# Nanobody variants against an ASCH domain

The nanobody covers a short strand and nearby loops of an ASCH domain-containing protein from Piscirickettsiaceae. Every structure and binding effect here, however believable, is computed rather than measured.

Target: MKALIIKQPWVDLILSGKKTWEMRSRPTNIRGRIGIIEQGTGLIVGEVKVSYSMPFEANELSSSFYYRNHRIKDIDVLKKYRHAWVFEDAKRYEKPIPYKHPQGAVVWVNIGEPACDSARIKGQQP

Starting nanobody: QVQLVESGGGSVQPGESLRLSCQASGRISSLLFVAWYRQAPGKQRELVARIFNDGNTFYGDSAWGRFTISRDNTRNTVYLQMTSLNVEDTAVYYCNGFLVSRREGEPNPEYWGRGTQVTVSS

Modelled complex:
């Protein structure tokens, strides 16, 4: 499984479903479920489904209509990061999963298969 | 596979109007958006207008207030109505279509027409 390193407060917005567009400088061809690593914690704190990515112009992104998806107010960020990676079905783990951080990893981490079924669904079992 | 074919370009005088058409070989409603770009000699390609499959539109600074993008799903065509043309509007105009791929490792398909020349000269 791949996991994406993200800073707060964006982690909480993504995992609550309030931020469905992760803005990046390039498109992604990753599809399906990825882990969310909270930067600085050594932990995978949840997962999302990557559905697709799409390009935008910066002044297009500054509209209040698209703010609901990307949650970014800083226009200088929107001038640089104009590809939306569209996330669906965000799940926060009840018990975050430790991972071994590879030296030099800054964006993506390749992880062995976590015990994500028991971490993801533990609070939903009868 | 989608093919996009532009038409309606030509030579006009300043102040005149043109209507560009972009006809798709596949269902145009299956594209997430259709856009018009333009490129003048020696300039970077710039976004003129975009229409999403939900009808939402965006206009670049060069087009705002003068150009209108619209879609006719029954004719499988997107239009760019251009009014109050001036010499700075001289460019090749390209239709661009964007299809979502949900398959792992596959880039989203983008389709480009060959372009249609618009020339505004006095």
């Amino acid at each position: 499984m791949k996991a994406l390193i993200i800073k707060q407060p964006w982690v909480d917005l993504i995992l609550s479903g309030k931020k469905t567009w992760e803005m990046r400088s390039r498109p992604t061809n990753i599809r399906g479920r990825i882990g969310i690593i909270e930067q600085g914690t050594g932990l995978i704190v949840g997962e999302v489904k990557v559905s697709y990515s799409m390009p935008f112009e910066a002044n297009e992104l500054s509209s209040s209509f698209y703010y609901r998806n990307h949650r970014i107010k800083d226009i200088d960020v929107l001038k640089k990061y104009r590809h939306a990676w569209v996330f669906e079905d965000a799940k926060r783990y009840e018990k975050p999963i430790p991972y071994k951080h590879p030296q030099g990893a800054v964006v993506w981490v390749n992880i062995g298969e976590p015990a994500c079924d028991s971490a993801r669904i533990k609070g939903q079992q009868p | 596979q989608v093919q996009l074919v532009e038409s309606g370009g030509g030579s006009v005088q300043p102040g005149e109007s043109l209507r560009l058409s972009c006809q798709a070989s596949g269902r145009i409603s299956s594209l997430l958006f259709v856009a018009w770009y333009r490129q003048a000699p020696g300039k970077q390609r710039e976004l003129v207008a975009r229409i999403f499959n939900d009808g939402n539109t965006f206009y670049g600074d060069s087009a705002w207030g003068r150009f209108t993008i619209s879609r006719d799903n029954t004719r499988n065509t997107v239009y760019l109505q251009m009014t109050s043309l001036n010499v700075e509007d001289t460019a090749v105009y390209y239709c661009n279509g964007f299809l979502v791929s949900r398959r792992e490792g596959e880039p989203n398909p983008e389709y480009w027409g060959r372009g249609t020349q618009v020339t505004v000269s006095s």

Numbering is sequential along each chain, with no antibody scheme. Initially, CDR3 lies against target N29–R31 and Y52–P55, CDR1 meets M54 and P55, and CDR2 covers F56 through E60. Substitutions are always in the binder, and each variant is compared with the working design, the best so far.

## 1. R102Y+R103I

In CDR3, R102 packs against target Y52 and forms a salt bridge with E88, while R103 grazes target N29 and R31. The pair brings a predicted gain and is kept. Y102 retains the Y52 contact without the bridge, and I103 stays peripheral. Aromatic packing may suit this spot, though neither substitution is tested alone.

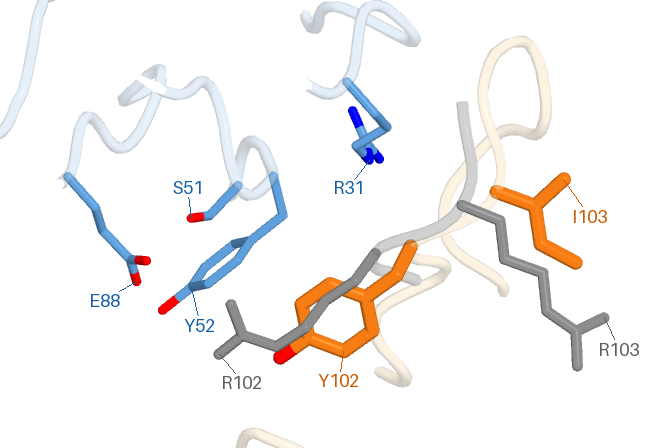
R102Y+R103I near target R31, Y52 and E88, with old side chains gray, new ones orange and target residues blue. Here and below, any dashes link polar atoms that lie close in one sampled model; a bond that most other predictions lack is treated as absent in the text.

## 2. R50E

R50, in CDR2, makes a salt bridge with target E60. Reversing its charge causes a large predicted loss, and no reliable pose emerges. Two acids would now face each other, probably turning attraction into repulsion.

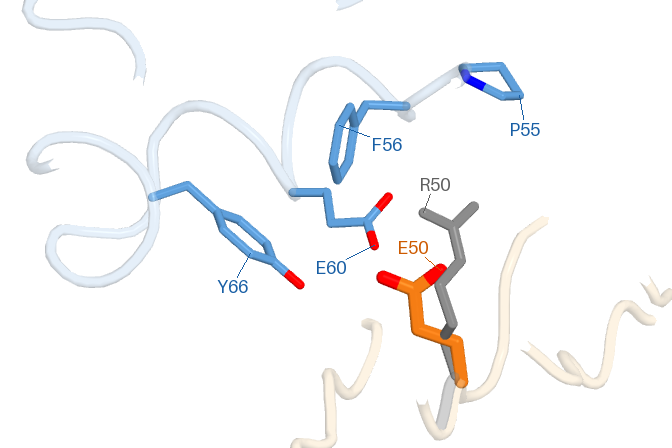
R50E overlaid on the working design's pose, near target F56, E60 and Y66.

## 3. F98G+G105E

Within CDR3, F98 rests on target M54 and P55, and G105 shares a backbone hydrogen bond with target N29. The predicted loss is large, with the binding pose uncertain. Removing the ring plausibly leaves a hydrophobic gap, but G105E may also contribute.

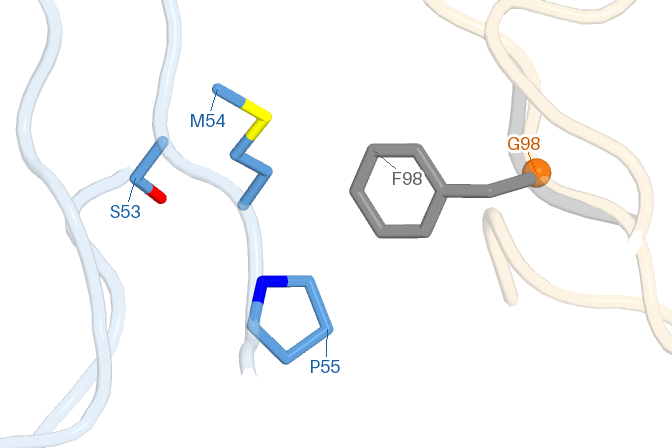
F98G overlaid on the working design's pose, beside target S53, M54 and P55.

## 4. E104D+E110T

CDR3's E104 touches target I30 and hydrogen-bonds to the R31 backbone; E110 has no lasting contact. This variant gives a predicted gain and becomes the working design. D104 keeps the bond and packs against R31 instead of I30, while T110 stays clear. The shorter acid may fit the arginine better, although the credit cannot be divided.

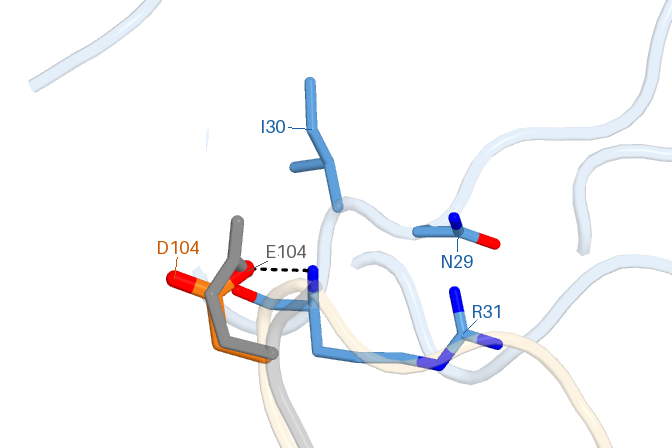
E104D beside target N29, I30 and R31.

## 5. F52N+F58R+D104Q+P107L

In CDR2, F52 lies against target F56, and F58 spans target E57, N59 and E60. In CDR3, D104 holds target R31 and P107 touches N29. A large predicted loss follows, without a dependable pose. Losing two aromatic rings and an acid could explain it, but no single cause is isolated.

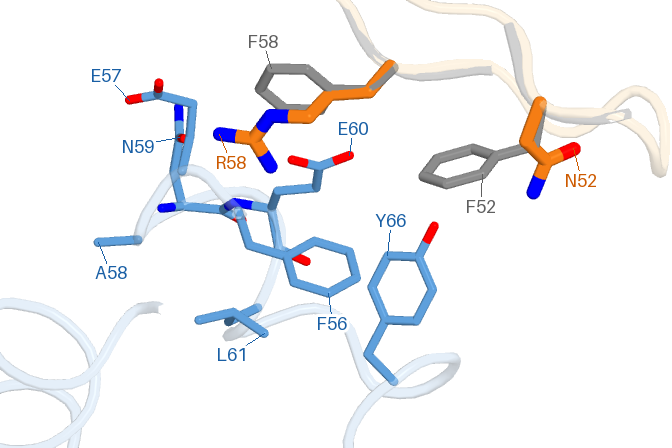
F52N and F58R overlaid on the working design's pose, near target F56, E57, N59 and E60.

## 6. R50Y+N56L+Y102F+G105H

In CDR2, R50 pairs with target E60 and N56 brushes target F65. In CDR3, Y102 meets target Y52 and G105 bonds to N29. Together the substitutions produce a large predicted loss, and the binder cannot be placed confidently. The missing salt bridge is a likely contributor, given variant 2.

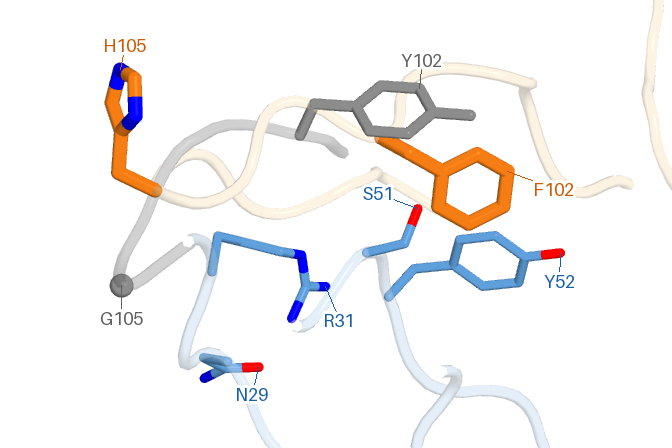
Y102F and G105H overlaid on the working design's pose, near target N29, R31 and Y52.

## 7. V100A

V100, in CDR3, packs against target Y52. Trimming it to alanine gives a large predicted loss and no trustworthy pose. In this sequence context, valine's extra methyl groups may help seat the loop.

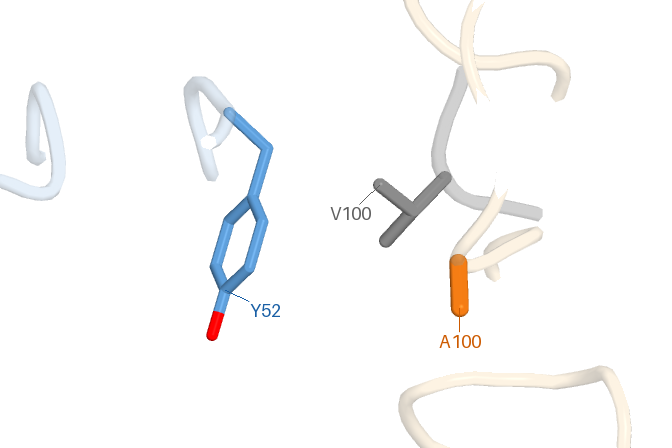
V100A beside target Y52.

## 8. N56S

N56 sits in CDR2, just reaching target F65. Serine here means a predicted loss. S56 still skims F65; elsewhere, binder F33 leaves target P55 and Y102 picks up target S51. The local contact does not explain the result.

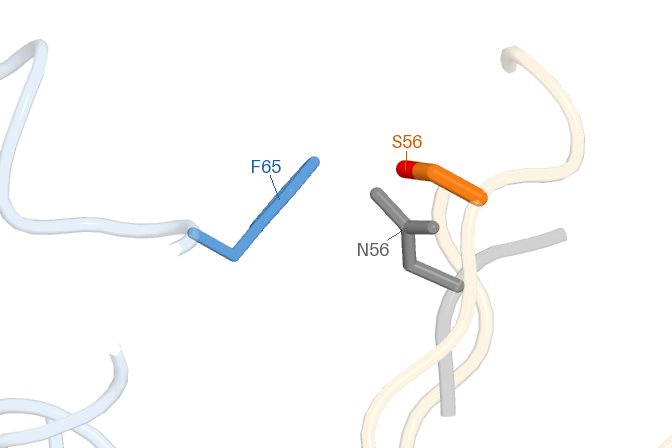
N56S beside target F65.

## 9. N108S

N108, in CDR3, hydrogen-bonds to target R31 and the S53 backbone. The switch to serine yields a predicted gain and is carried forward. S108 keeps only the R31 bond, but binder framework residue Y37 now packs against and hydrogen-bonds to target E57. The smaller side chain may let the framework settle closer.

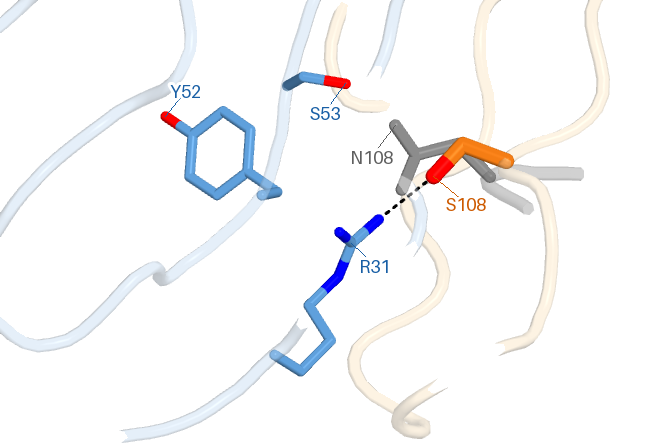
N108S near target R31, Y52 and S53.

## 10. F98I

CDR3's F98 covers target M54 and P55. With isoleucine, the predicted loss is large. I98 only skims target S53–P55. Binder F58 gains target F65 and Y66, but the Y37 bond and L47 packing with target E57 disappear, as does D104's packing on R31. A branched aliphatic side chain apparently cannot replace the broad, flat ring.

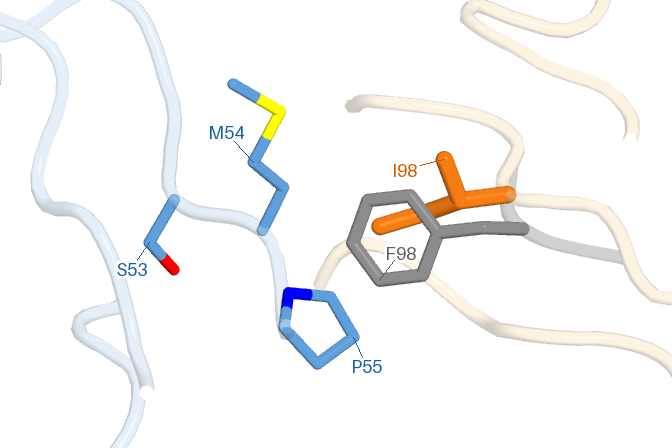
F98I beside target S53, M54 and P55.

## 11. N56S+V100A

N56 in CDR2 brushes target F65, and V100 in CDR3 meets target Y52. Combined on the current working design, these substitutions give a predicted loss. S56 loses contact, while A100 still reaches Y52. Binder R50 adds target F56 and Y66, and Y37 moves its bond from target E57 to E60. CDR1 residues L32 and F33 release target M54 and P55, which may outweigh those additions.

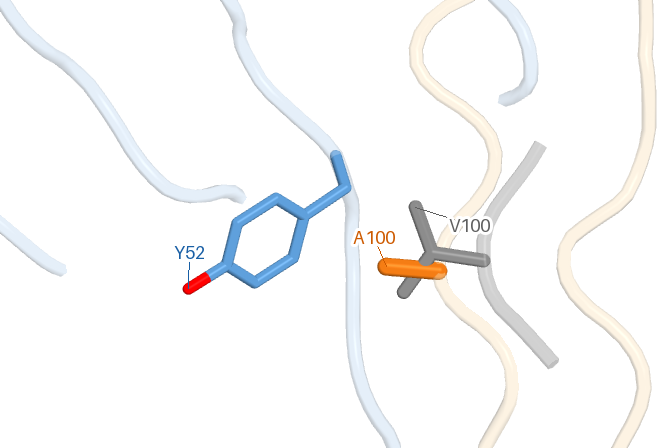
V100A next to target Y52.

## 12. L32D+S101N

L32, in CDR1, packs against target Y52 and M54; S101, in CDR3, makes a backbone hydrogen bond to target R31. The outcome is a large predicted loss. The binder adopts another pose, in which neither new residue holds a contact. Burying aspartate against a hydrophobic patch is probably costly, though S101N may share the blame.

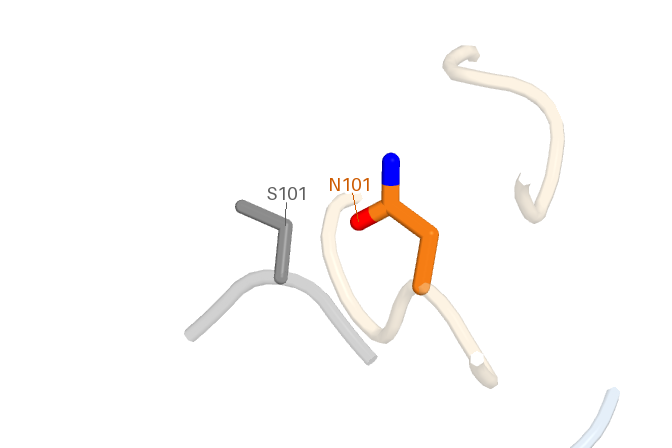
S101N, with the earlier binder overlaid on the variant's pose and no target residue near enough to draw.

## 13. L32I

CDR1's L32 spans target Y52 and M54. Its isomer isoleucine brings a predicted loss. I32 keeps Y52 but misses M54, even as binder F52 and F58 reach target Y66. Branching nearer the backbone may fit this patch less well.

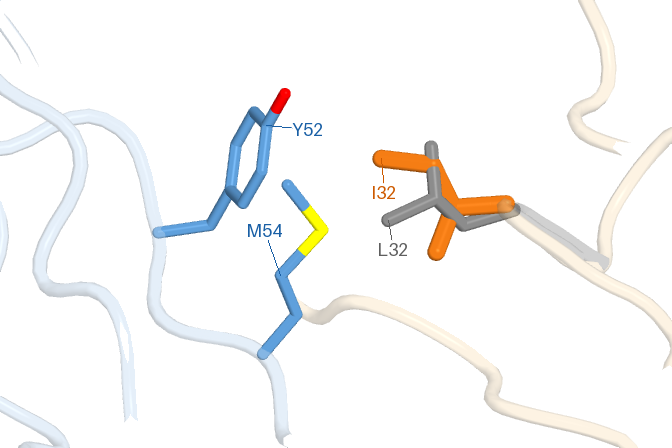
L32I near target Y52 and M54.

## 14. N56S+V100A+G105N+P109Q

N56 in CDR2 grazes target F65. In CDR3, V100 touches target Y52, G105 bonds to the N29 backbone, and P109 makes no steady contact. The set produces a predicted gain and becomes the working design.

A100 and N105 preserve their predecessors' contacts, while S56 and Q109 hold none. Binder F33 moves from target P55 to M54, which L32 releases. Y37 shifts its bond to the target E57 backbone and adds packing on A58. Only G105N+P109Q separates this from variant 11, so that pair makes the difference, perhaps by reshaping CDR3.

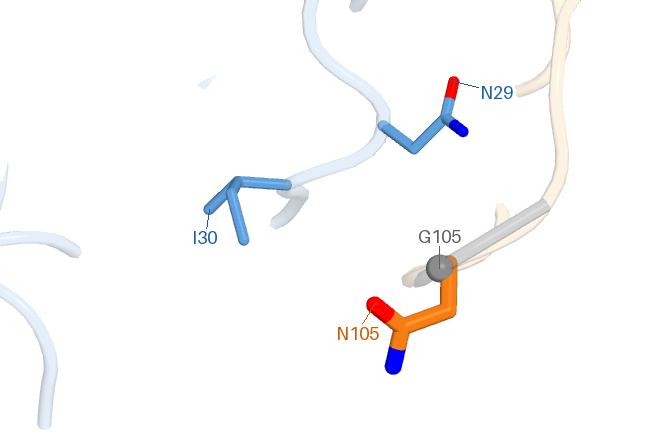
G105N beside target N29 and I30.

## 15. F98L+P107G

In CDR3, F98 lies across target S53–P55, and P107 lightly touches target N29. This pair incurs a large predicted loss. L98 retains M54 and P55, and binder G107, E106 and S108 gain hydrogen bonds to target N29, R31 and S53, respectively. However, Y37 loses its bond to target E57 and its packing on A58 and E60. Removing the ring again seems costly, and glycine may also loosen the loop.

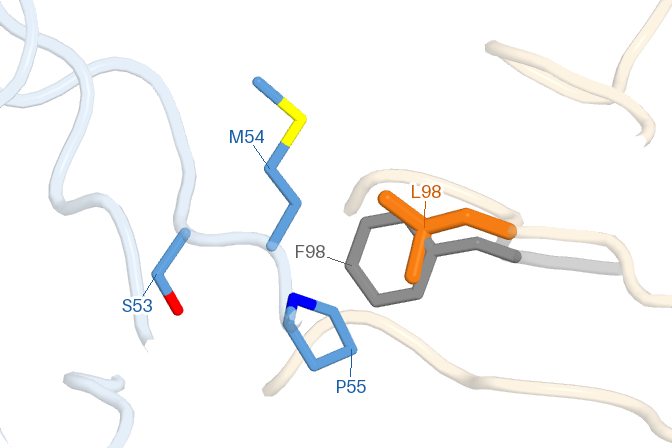
F98L beside target S53, M54 and P55.

## 16. Y102R+D104E

These substitutions restore two starting residues in CDR3, where Y102 contacts target Y52 and D104 holds target R31. The result is a large predicted loss. R102 keeps Y52 and regains the salt bridge with target E88, while E104 packs on R31 without the backbone bond. Binder L32 recovers target M54, but Y37 loses the same contacts as in variant 15. The restored bridge appears to be worth less than what is given up.

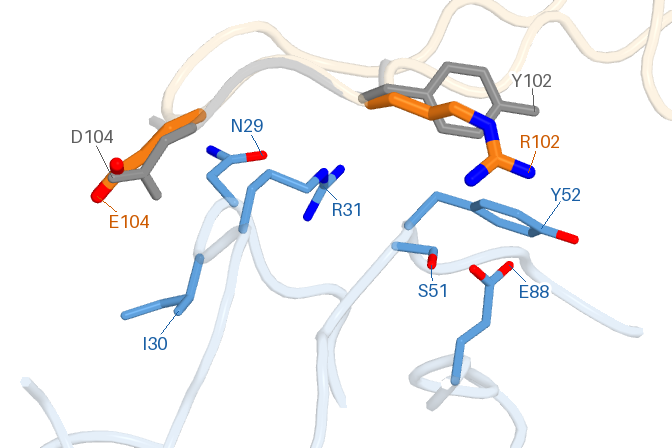
Y102R+D104E near target R31, Y52 and E88.

## The final design

Variant 14 is the best overall, a large predicted gain over the start with a confidently modelled interface. It carries N56S+V100A+R102Y+R103I+E104D+G105N+N108S+P109Q+E110T.

Final nanobody: QVQLVESGGGSVQPGESLRLSCQASGRISSLLFVAWYRQAPGKQRELVARIFNDGSTFYGDSAWGRFTISRDNTRNTVYLQMTSLNVEDTAVYYCNGFLASYIDNEPSQTYWGRGTQVTVSS

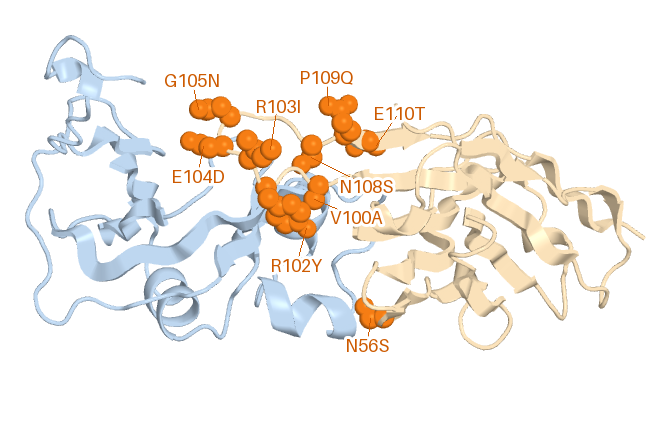
The final complex, with the target pale blue, the binder pale orange and side chains differing from the start as orange spheres.

## What the target wants

Along the target's Y52–P55 strand, the predictions favor hydrophobic cover: phenylalanine at binder position 98, leucine at 32, and support from F33 and Y102. Alanine at 100 is part of a gain only alongside G105N+P109Q, so it depends on context.

The target's acidic E57 and E60 favor basic and hydrogen-bonding partners. Binder R50 pairs with E60, framework R45 pairs with E57, and Y37 bonds to both. Nearby, binder F58 offers a ring to target F65 and Y66.

At the target's N29–R31 loop, the predictions favor backbone hydrogen bonds from binder positions 101 and 105 and a short acid at 104, with serine preferred to asparagine at 108.

They argue against removing the charge at binder position 50 or the ring at 98, placing an acid at 32, and trading Y37's contacts for extra polar bonds in CDR3.